# Minibinder design review: a bacterial XRE-family regulator

The target was a bacterial transcriptional regulator with an XRE-family helix-turn-helix domain.

Target sequence: MTDRFDSDAFYVALNATRLSRQKTWKDVAEEAGVNASTLSRIGQGAKPDVNGLAALLSWSNLKAELFIRGGEQQEAEPIAKITALLRADPKLSSNNAKLIEEIVISTYNNLRDK

Starting binder sequence: SEKLAIKNKLKILAKTSPSGFNKEMKKVIKKARGEAEGEGEADVDEAADEATAEAMFKAEEMSDAEFDAYLDGIVNKIQ

All structures and binding changes described here were computational predictions, not experimental observations.

## 1. Asparagine in place of Asp49

Asp49, in binder helix 3, packed against the target's Ser37 and Arg41, formed a salt bridge with that arginine, and hydrogen-bonded to Gln44 and, through backbone, Ser40. Here asparagine raised predicted binding, and the variant became the parent sequence.

Asn49 kept everything but the salt bridge. Elsewhere, binder Ser19 gained a hydrogen bond to the target's Gly43 backbone, and binder Asn22 to target Ser40. With binder Glu46 already pairing with Arg41, a neutral amide may have sufficed while costing less to bury.

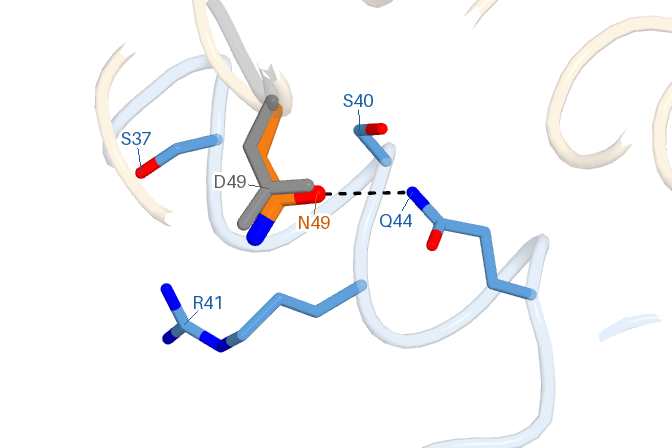
Asparagine in place of Asp49 beside target Ser37, Ser40, Arg41 and Gln44, with the old side chain gray, the new one orange and target residues blue. Each close-up shows one of several predicted models, with close polar atoms joined by dashes; some don't hold up in repeat predictions, and the text doesn't count them.

## 2. Lysine in place of Ala69

Ala69, in binder helix 4, had no stable contact with the target. Lysine, when placed in the parent sequence, shifted predicted binding very unfavorably and was dropped.

The variant could not be placed confidently on the target. Interface contacts did not explain this, though a long, charged side chain might have disturbed the binder's own packing.

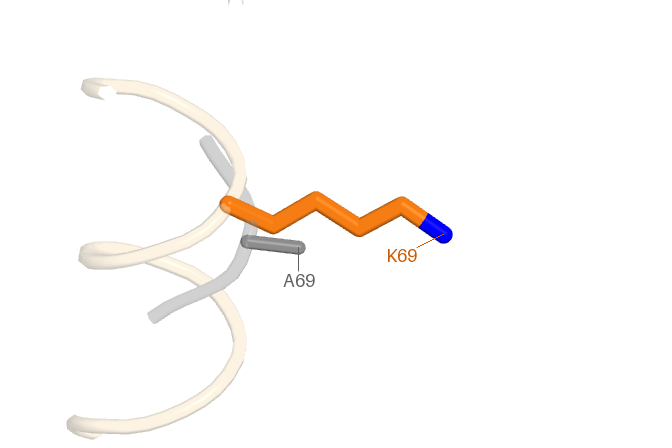
Lysine in place of Ala69, with no target residue near enough to draw.

## 3. Tryptophan in place of Glu60

Glu60, in binder helix 3, formed a salt bridge with target Arg18, packed against Thr24 and Trp25, and hydrogen-bonded to the Trp25 backbone. The expected effect of tryptophan on affinity was strongly detrimental, so the parent sequence stood.

No reliable binding pose emerged. The likely cause was the missing carboxylate, which could both balance an arginine and accept a backbone hydrogen bond.

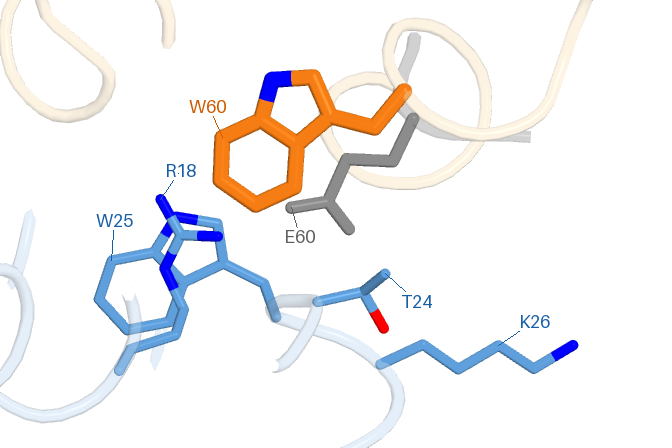
Tryptophan in place of Glu60, overlaid on the parent's pose near target Arg18, Thr24, Trp25 and Lys26.

## 4. Lysine in place of Ala65

Ala65, in binder helix 4, made no lasting contact with the target. With lysine there, modelled binding held roughly steady, and the parent sequence was retained.

Lys65 did not engage the target either. It probably faced solvent, where a charge was easily accommodated but added little.

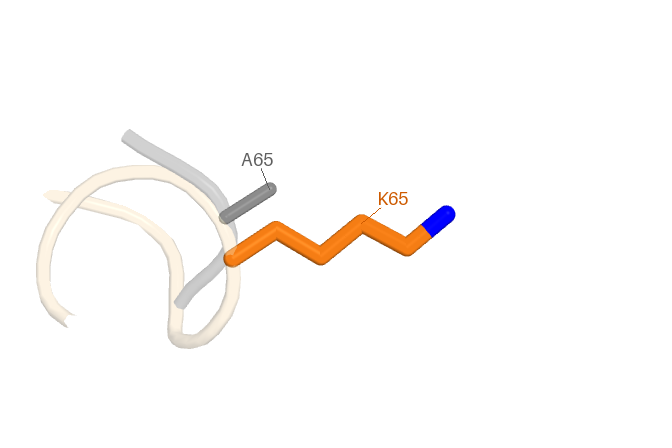
Lysine in place of Ala65, with no target residue within drawing range.

## 5. Threonine in place of Asn22

Asn22, in binder helix 2, hydrogen-bonded to the target's Tyr11 and Ser40 and packed against Gly43. Threonine weakened predicted binding and was not kept.

Thr22 hydrogen-bonded only to the Gly43 backbone, while binder Ser19 lost its own bond there and binder Met56 gained packing on target Ser40. The shorter side chain apparently could not reproduce the amide's bond to Tyr11.

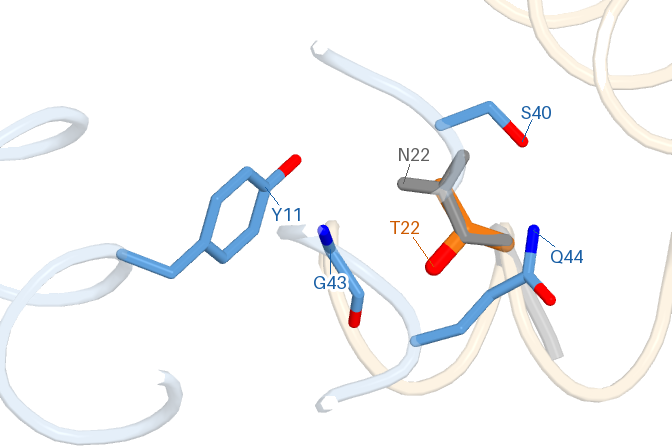
Threonine in place of Asn22, near target Tyr11, Ser40, Gly43 and Gln44.

## 6. Tyrosine in place of Thr52

Thr52, in binder helix 3, rested against target Ser40. Here tyrosine lowered computed binding sharply, and the swap was discarded.

The model gave no trustworthy arrangement of the complex. A large, rigid ring was probably more than the space beside Ser40 could hold.

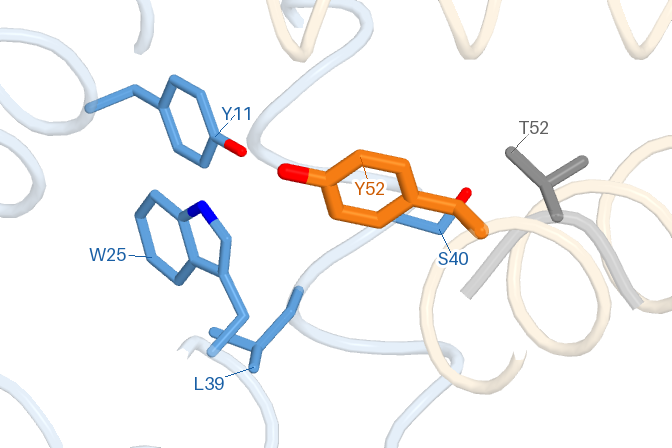
Tyrosine in place of Thr52, overlaid on the parent's pose near target Tyr11, Trp25, Leu39 and Ser40.

## 7. Leucine in place of Glu60

Binder Glu60 linked the target's Arg18 to the Trp25 backbone and packed on Thr24 and Trp25. Leucine shifted predicted binding heavily for the worse and was rejected.

Again the pose was uncertain. Leucine was much smaller than tryptophan yet also failed, pointing to lost polar interactions rather than bulk alone.

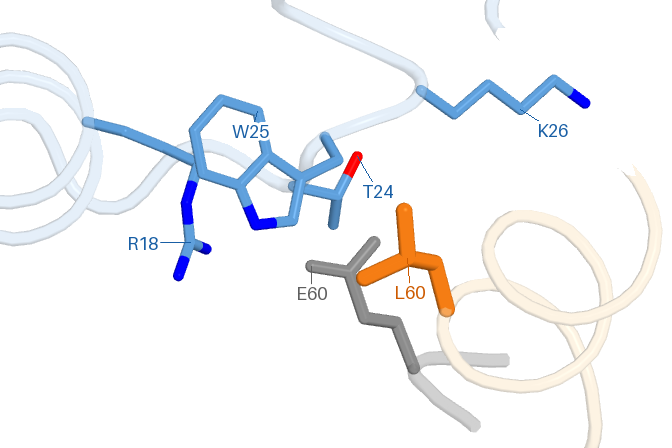
Leucine in place of Glu60, beside target Arg18, Thr24, Trp25 and Lys26.

## 8. Methionine in place of Glu50

Glu50, in binder helix 3, only grazed target Ser37. The expected effect of methionine on affinity was beneficial, and it joined Asn49 in the parent sequence.

Met50 packed against Ser37. Its flexible, nonpolar side chain could plausibly settle onto the target's surface, whereas a glutamate with no charged partner there would favor water.

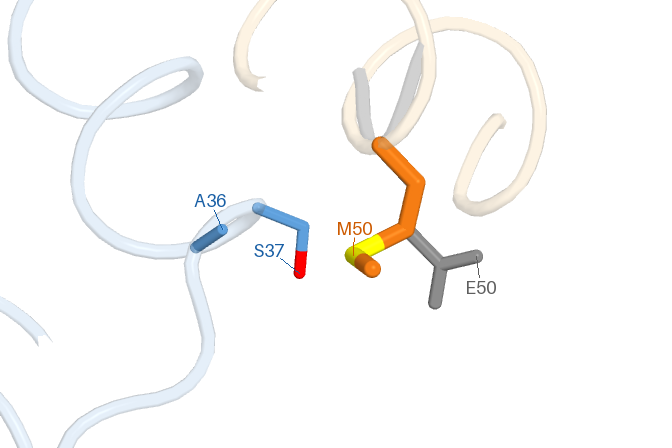
Methionine in place of Glu50, next to target Ala36 and Ser37.

## 9. Glutamine in place of Glu60

Binder Glu60 still held its salt bridge to target Arg18 and its contacts with Thr24 and Trp25. With glutamine, modelled binding deteriorated severely versus the parent sequence, which was kept.

No dependable pose was found. Glutamine preserved glutamate's size and could still accept hydrogen bonds, making this the clearest sign that the negative charge itself mattered. Neutralizing an acid had helped at position 49, but there a second binder acid served the same target arginine.

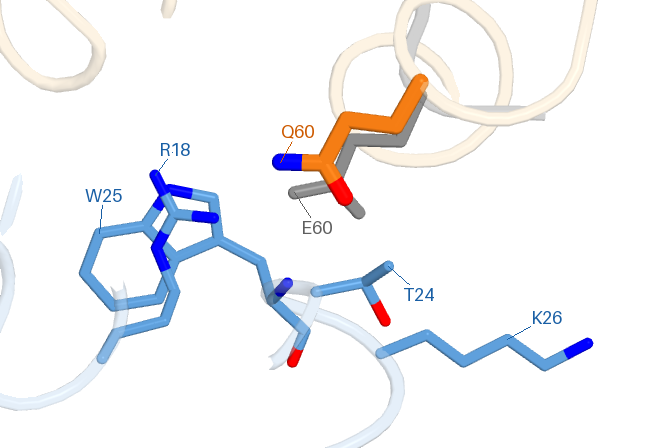
Glutamine in place of Glu60, overlaid on the parent's pose near target Arg18, Thr24, Trp25 and Lys26.

## 10. Isoleucine in place of Phe57

Phe57, in binder helix 3, lay against the target's Trp25, Lys26 and Ala36. Isoleucine greatly weakened predicted binding and was set aside.

Ile57 reached only Lys26. Binder Asn49 and Met50 lost their packing on target Ser37, and binder Thr52 on target Ser40, although binder Asn22 gained packing on the latter. A broad, nonpolar ring seemed necessary to span this patch and keep helix 3 seated.

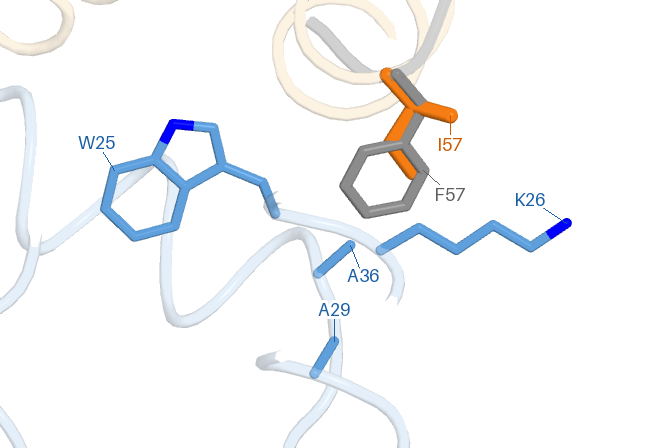
Isoleucine in place of Phe57, among target Trp25, Lys26, Ala29 and Ala36.

## 11. Glutamine in place of Met50

Binder Met50 packed on target Ser37. Here glutamine lowered computed binding substantially, so methionine stayed.

Gln50 made no persistent contact with the target. Together with the original glutamate, this suggested that nonpolar character mattered more than length or merely removing a charge, though the lost contact hardly explained so large a drop.

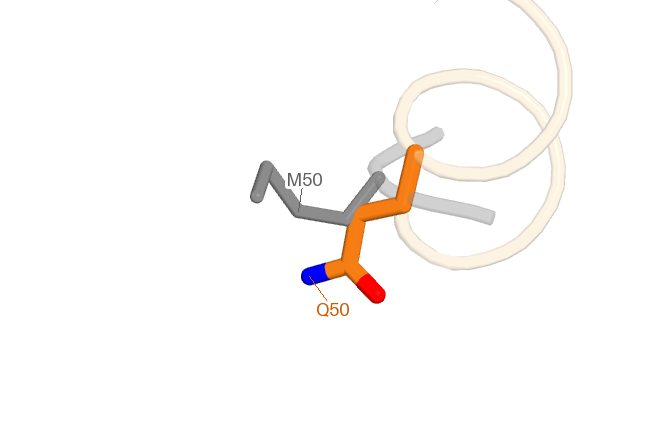
Glutamine in place of Met50, with the old binder overlaid on the new pose and no target residue near enough to draw.

## 12. Phenylalanine in place of Ala53

Ala53, in binder helix 3, sat against target Ala36. Phenylalanine, when placed in the parent sequence, shifted predicted binding very unfavorably and was not adopted.

The complex could not be modelled with confidence. Alanine meeting alanine implied a close approach of the helices, which a ring would probably have forced apart.

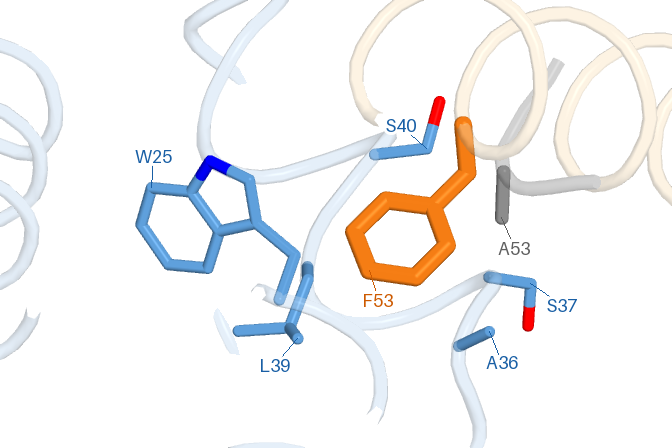
Phenylalanine in place of Ala53, near target Trp25, Ala36, Ser37, Leu39 and Ser40.

## 13. Histidine in place of Phe57

Binder Phe57 covered the patch formed by target Trp25, Lys26 and Ala36. The expected effect of histidine on affinity was severely detrimental, and phenylalanine remained.

The variant had no well-defined pose. Histidine offered a flat ring, but a smaller, more polar one. Given the isoleucine result, neither aromaticity nor hydrophobicity appeared sufficient alone.

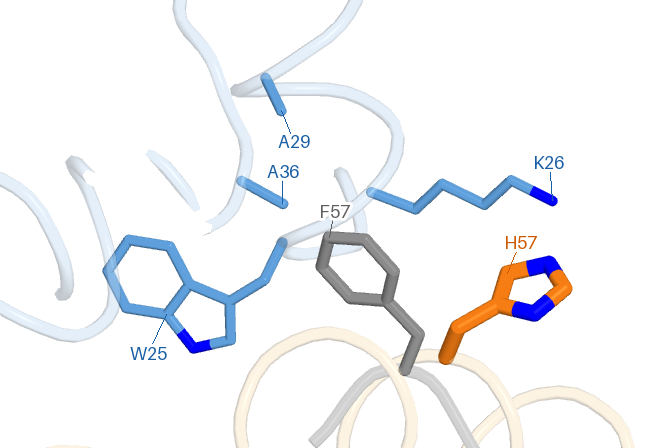
Histidine in place of Phe57, overlaid on the parent's pose near target Trp25, Lys26, Ala29 and Ala36.

## 14. Isoleucine in place of Thr52

Binder Thr52 packed against target Ser40. With isoleucine, modelled binding improved over the parent sequence, and the swap was carried forward with Asn49 and Met50.

Ile52 kept that packing, while binder helix 2 adjusted. Its Pro18 gained packing on target Asn15, its Asn22 on target Gln44, and its Lys23 formed a salt bridge with target Asp8. Hydrogen bonds from binder Asn22 to target Ser40 and from binder Lys26 to target Gln44 were lost. Isoleucine retained threonine's branched shape and probably filled the space better without tyrosine's bulk.

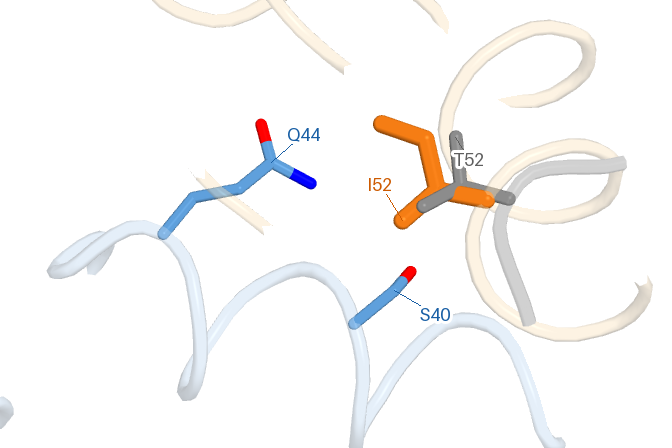
Isoleucine in place of Thr52, beside target Ser40 and Gln44.

## 15. Methionine in place of Pro18

Pro18, in binder helix 2, nestled against the target's Tyr11, Asn15 and Trp25. Methionine markedly weakened predicted binding and was dropped.

Met18 touched only Trp25. Binder Asn22 lost its hydrogen bond to target Tyr11, and binder Lys23 its salt bridge to target Asp8. New contacts from binder Ser19 to the target's Gly43 backbone and binder Met56 to target Ser40 did not compensate. Proline's compact, rigid ring likely both fitted the surface and positioned helix 2.

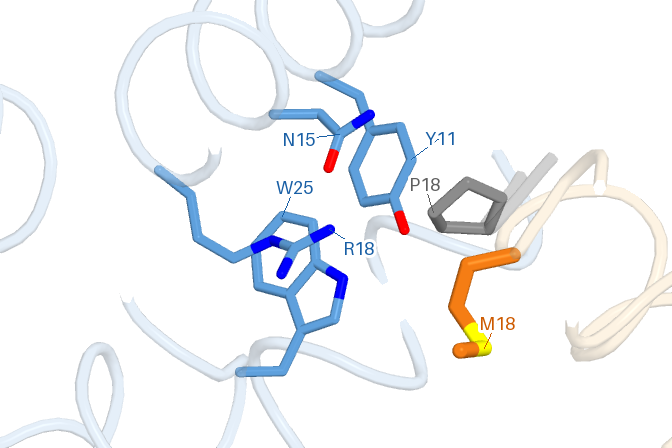
Methionine in place of Pro18, among target Tyr11, Asn15, Arg18 and Trp25.

## 16. Leucine in place of Ala53

Binder Ala53 presented its methyl group to target Ala36. Here leucine lowered computed binding steeply, leaving the parent sequence in place.

As with phenylalanine, no credible pose resulted. Both replacements were hydrophobic, so lack of room was the likeliest shared problem.

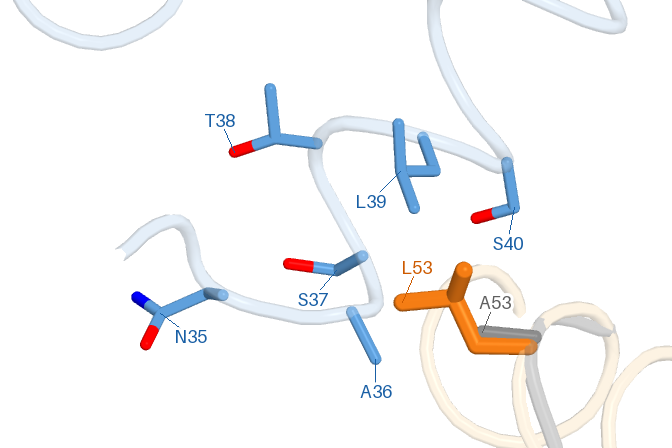
Leucine in place of Ala53, overlaid on the parent's pose beside target Asn35 through Ser40.

## 17. Leucine in place of Asn22

Binder Asn22 now hydrogen-bonded to target Tyr11 and packed against Gly43 and Gln44. Leucine shifted predicted binding unfavorably and was not retained.

Leu22 packed on Tyr11 and Gly43 without hydrogen bonding. Binder Asn49 gained hydrogen bonds to target Ser40 and the Ser37 backbone, but binder Ile52 lost its packing on Ser40. Threonine and leucine both gave up the bond to Tyr11, suggesting that it was asparagine's main contribution.

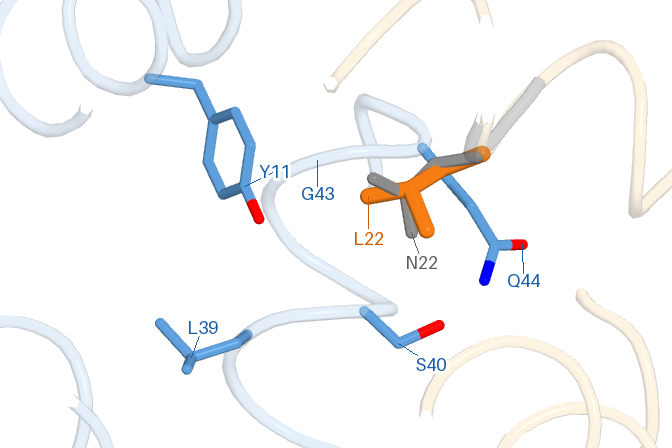
Leucine in place of Asn22, near target Tyr11, Leu39, Ser40, Gly43 and Gln44.

## 18. Lysine in place of Glu46

Glu46, in binder helix 3, hydrogen-bonded to target Ser37 and formed a salt bridge with Arg41. The expected effect of lysine on affinity was strongly detrimental, and glutamate was kept.

The binder's placement became uncertain. With position 49 already neutral, the swap presumably replaced Arg41's remaining acidic partner with a repelling charge.

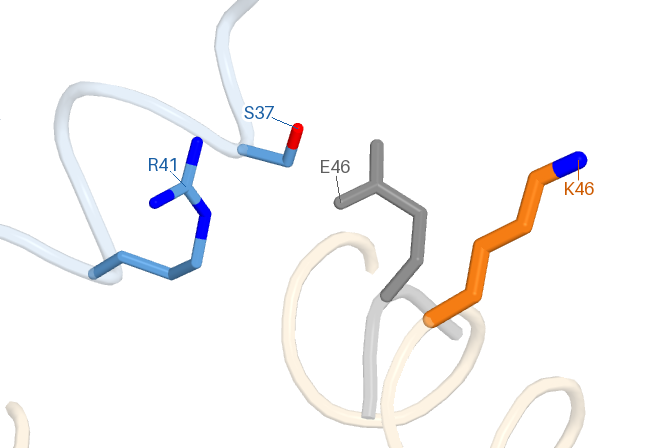
Lysine in place of Glu46, beside target Ser37 and Arg41.

## The resulting design

The best design came from round 14 and carried Asn49, Met50 and Ile52, all in helix 3. Its predicted binding was far better than that of the starting binder, and its interface was modelled with confidence.

Final binder sequence: SEKLAIKNKLKILAKTSPSGFNKEMKKVIKKARGEAEGEGEADVDEAANMAIAEAMFKAEEMSDAEFDAYLDGIVNKIQ

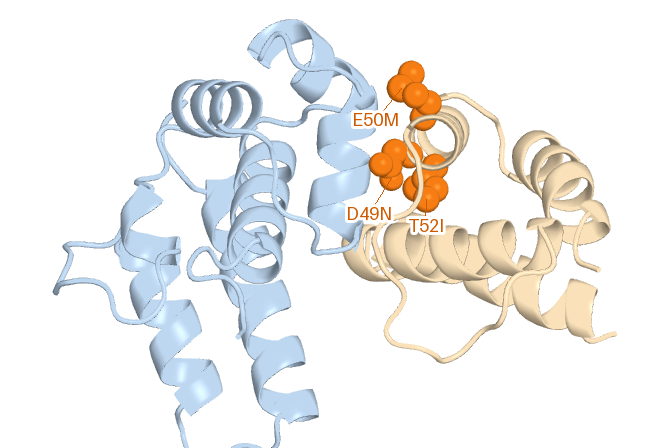
The whole final complex, with the target pale blue, the binder pale orange and side chains that differ from the start as orange spheres.

## What the predictions favored

Helix 3 of the binder did best with an acid at each end of its contact surface: Glu46 for the target's Arg41 and Ser37, and Glu60 for its Arg18 and Trp25 backbone. Between them, the predictions favored neutral Asn49 and nonpolar Met50 by target Ser37, medium-sized Ile52 against Ser40, tiny Ala53 opposite Ala36, and the full ring of Phe57 across Trp25, Lys26 and Ala36.

On binder helix 2, they favored compact Pro18 and an Asn22 able to hydrogen-bond to target Tyr11. Salt bridges from binder Lys23 to target Asp8 and binder Glu61 to target Lys26, and binder Met56 packing on target Trp25, were also modelled, but those positions were never varied.

The changes to avoid, by these predictions, were charge reversal at binder position 46, loss of charge at 60, a polar side chain at 50, a large ring at 52, added bulk at 53, and smaller or more polar substitutes at 57. Away from the interface, lysine was tolerated at 65 but not at 69, so even positions that did not touch the target called for care.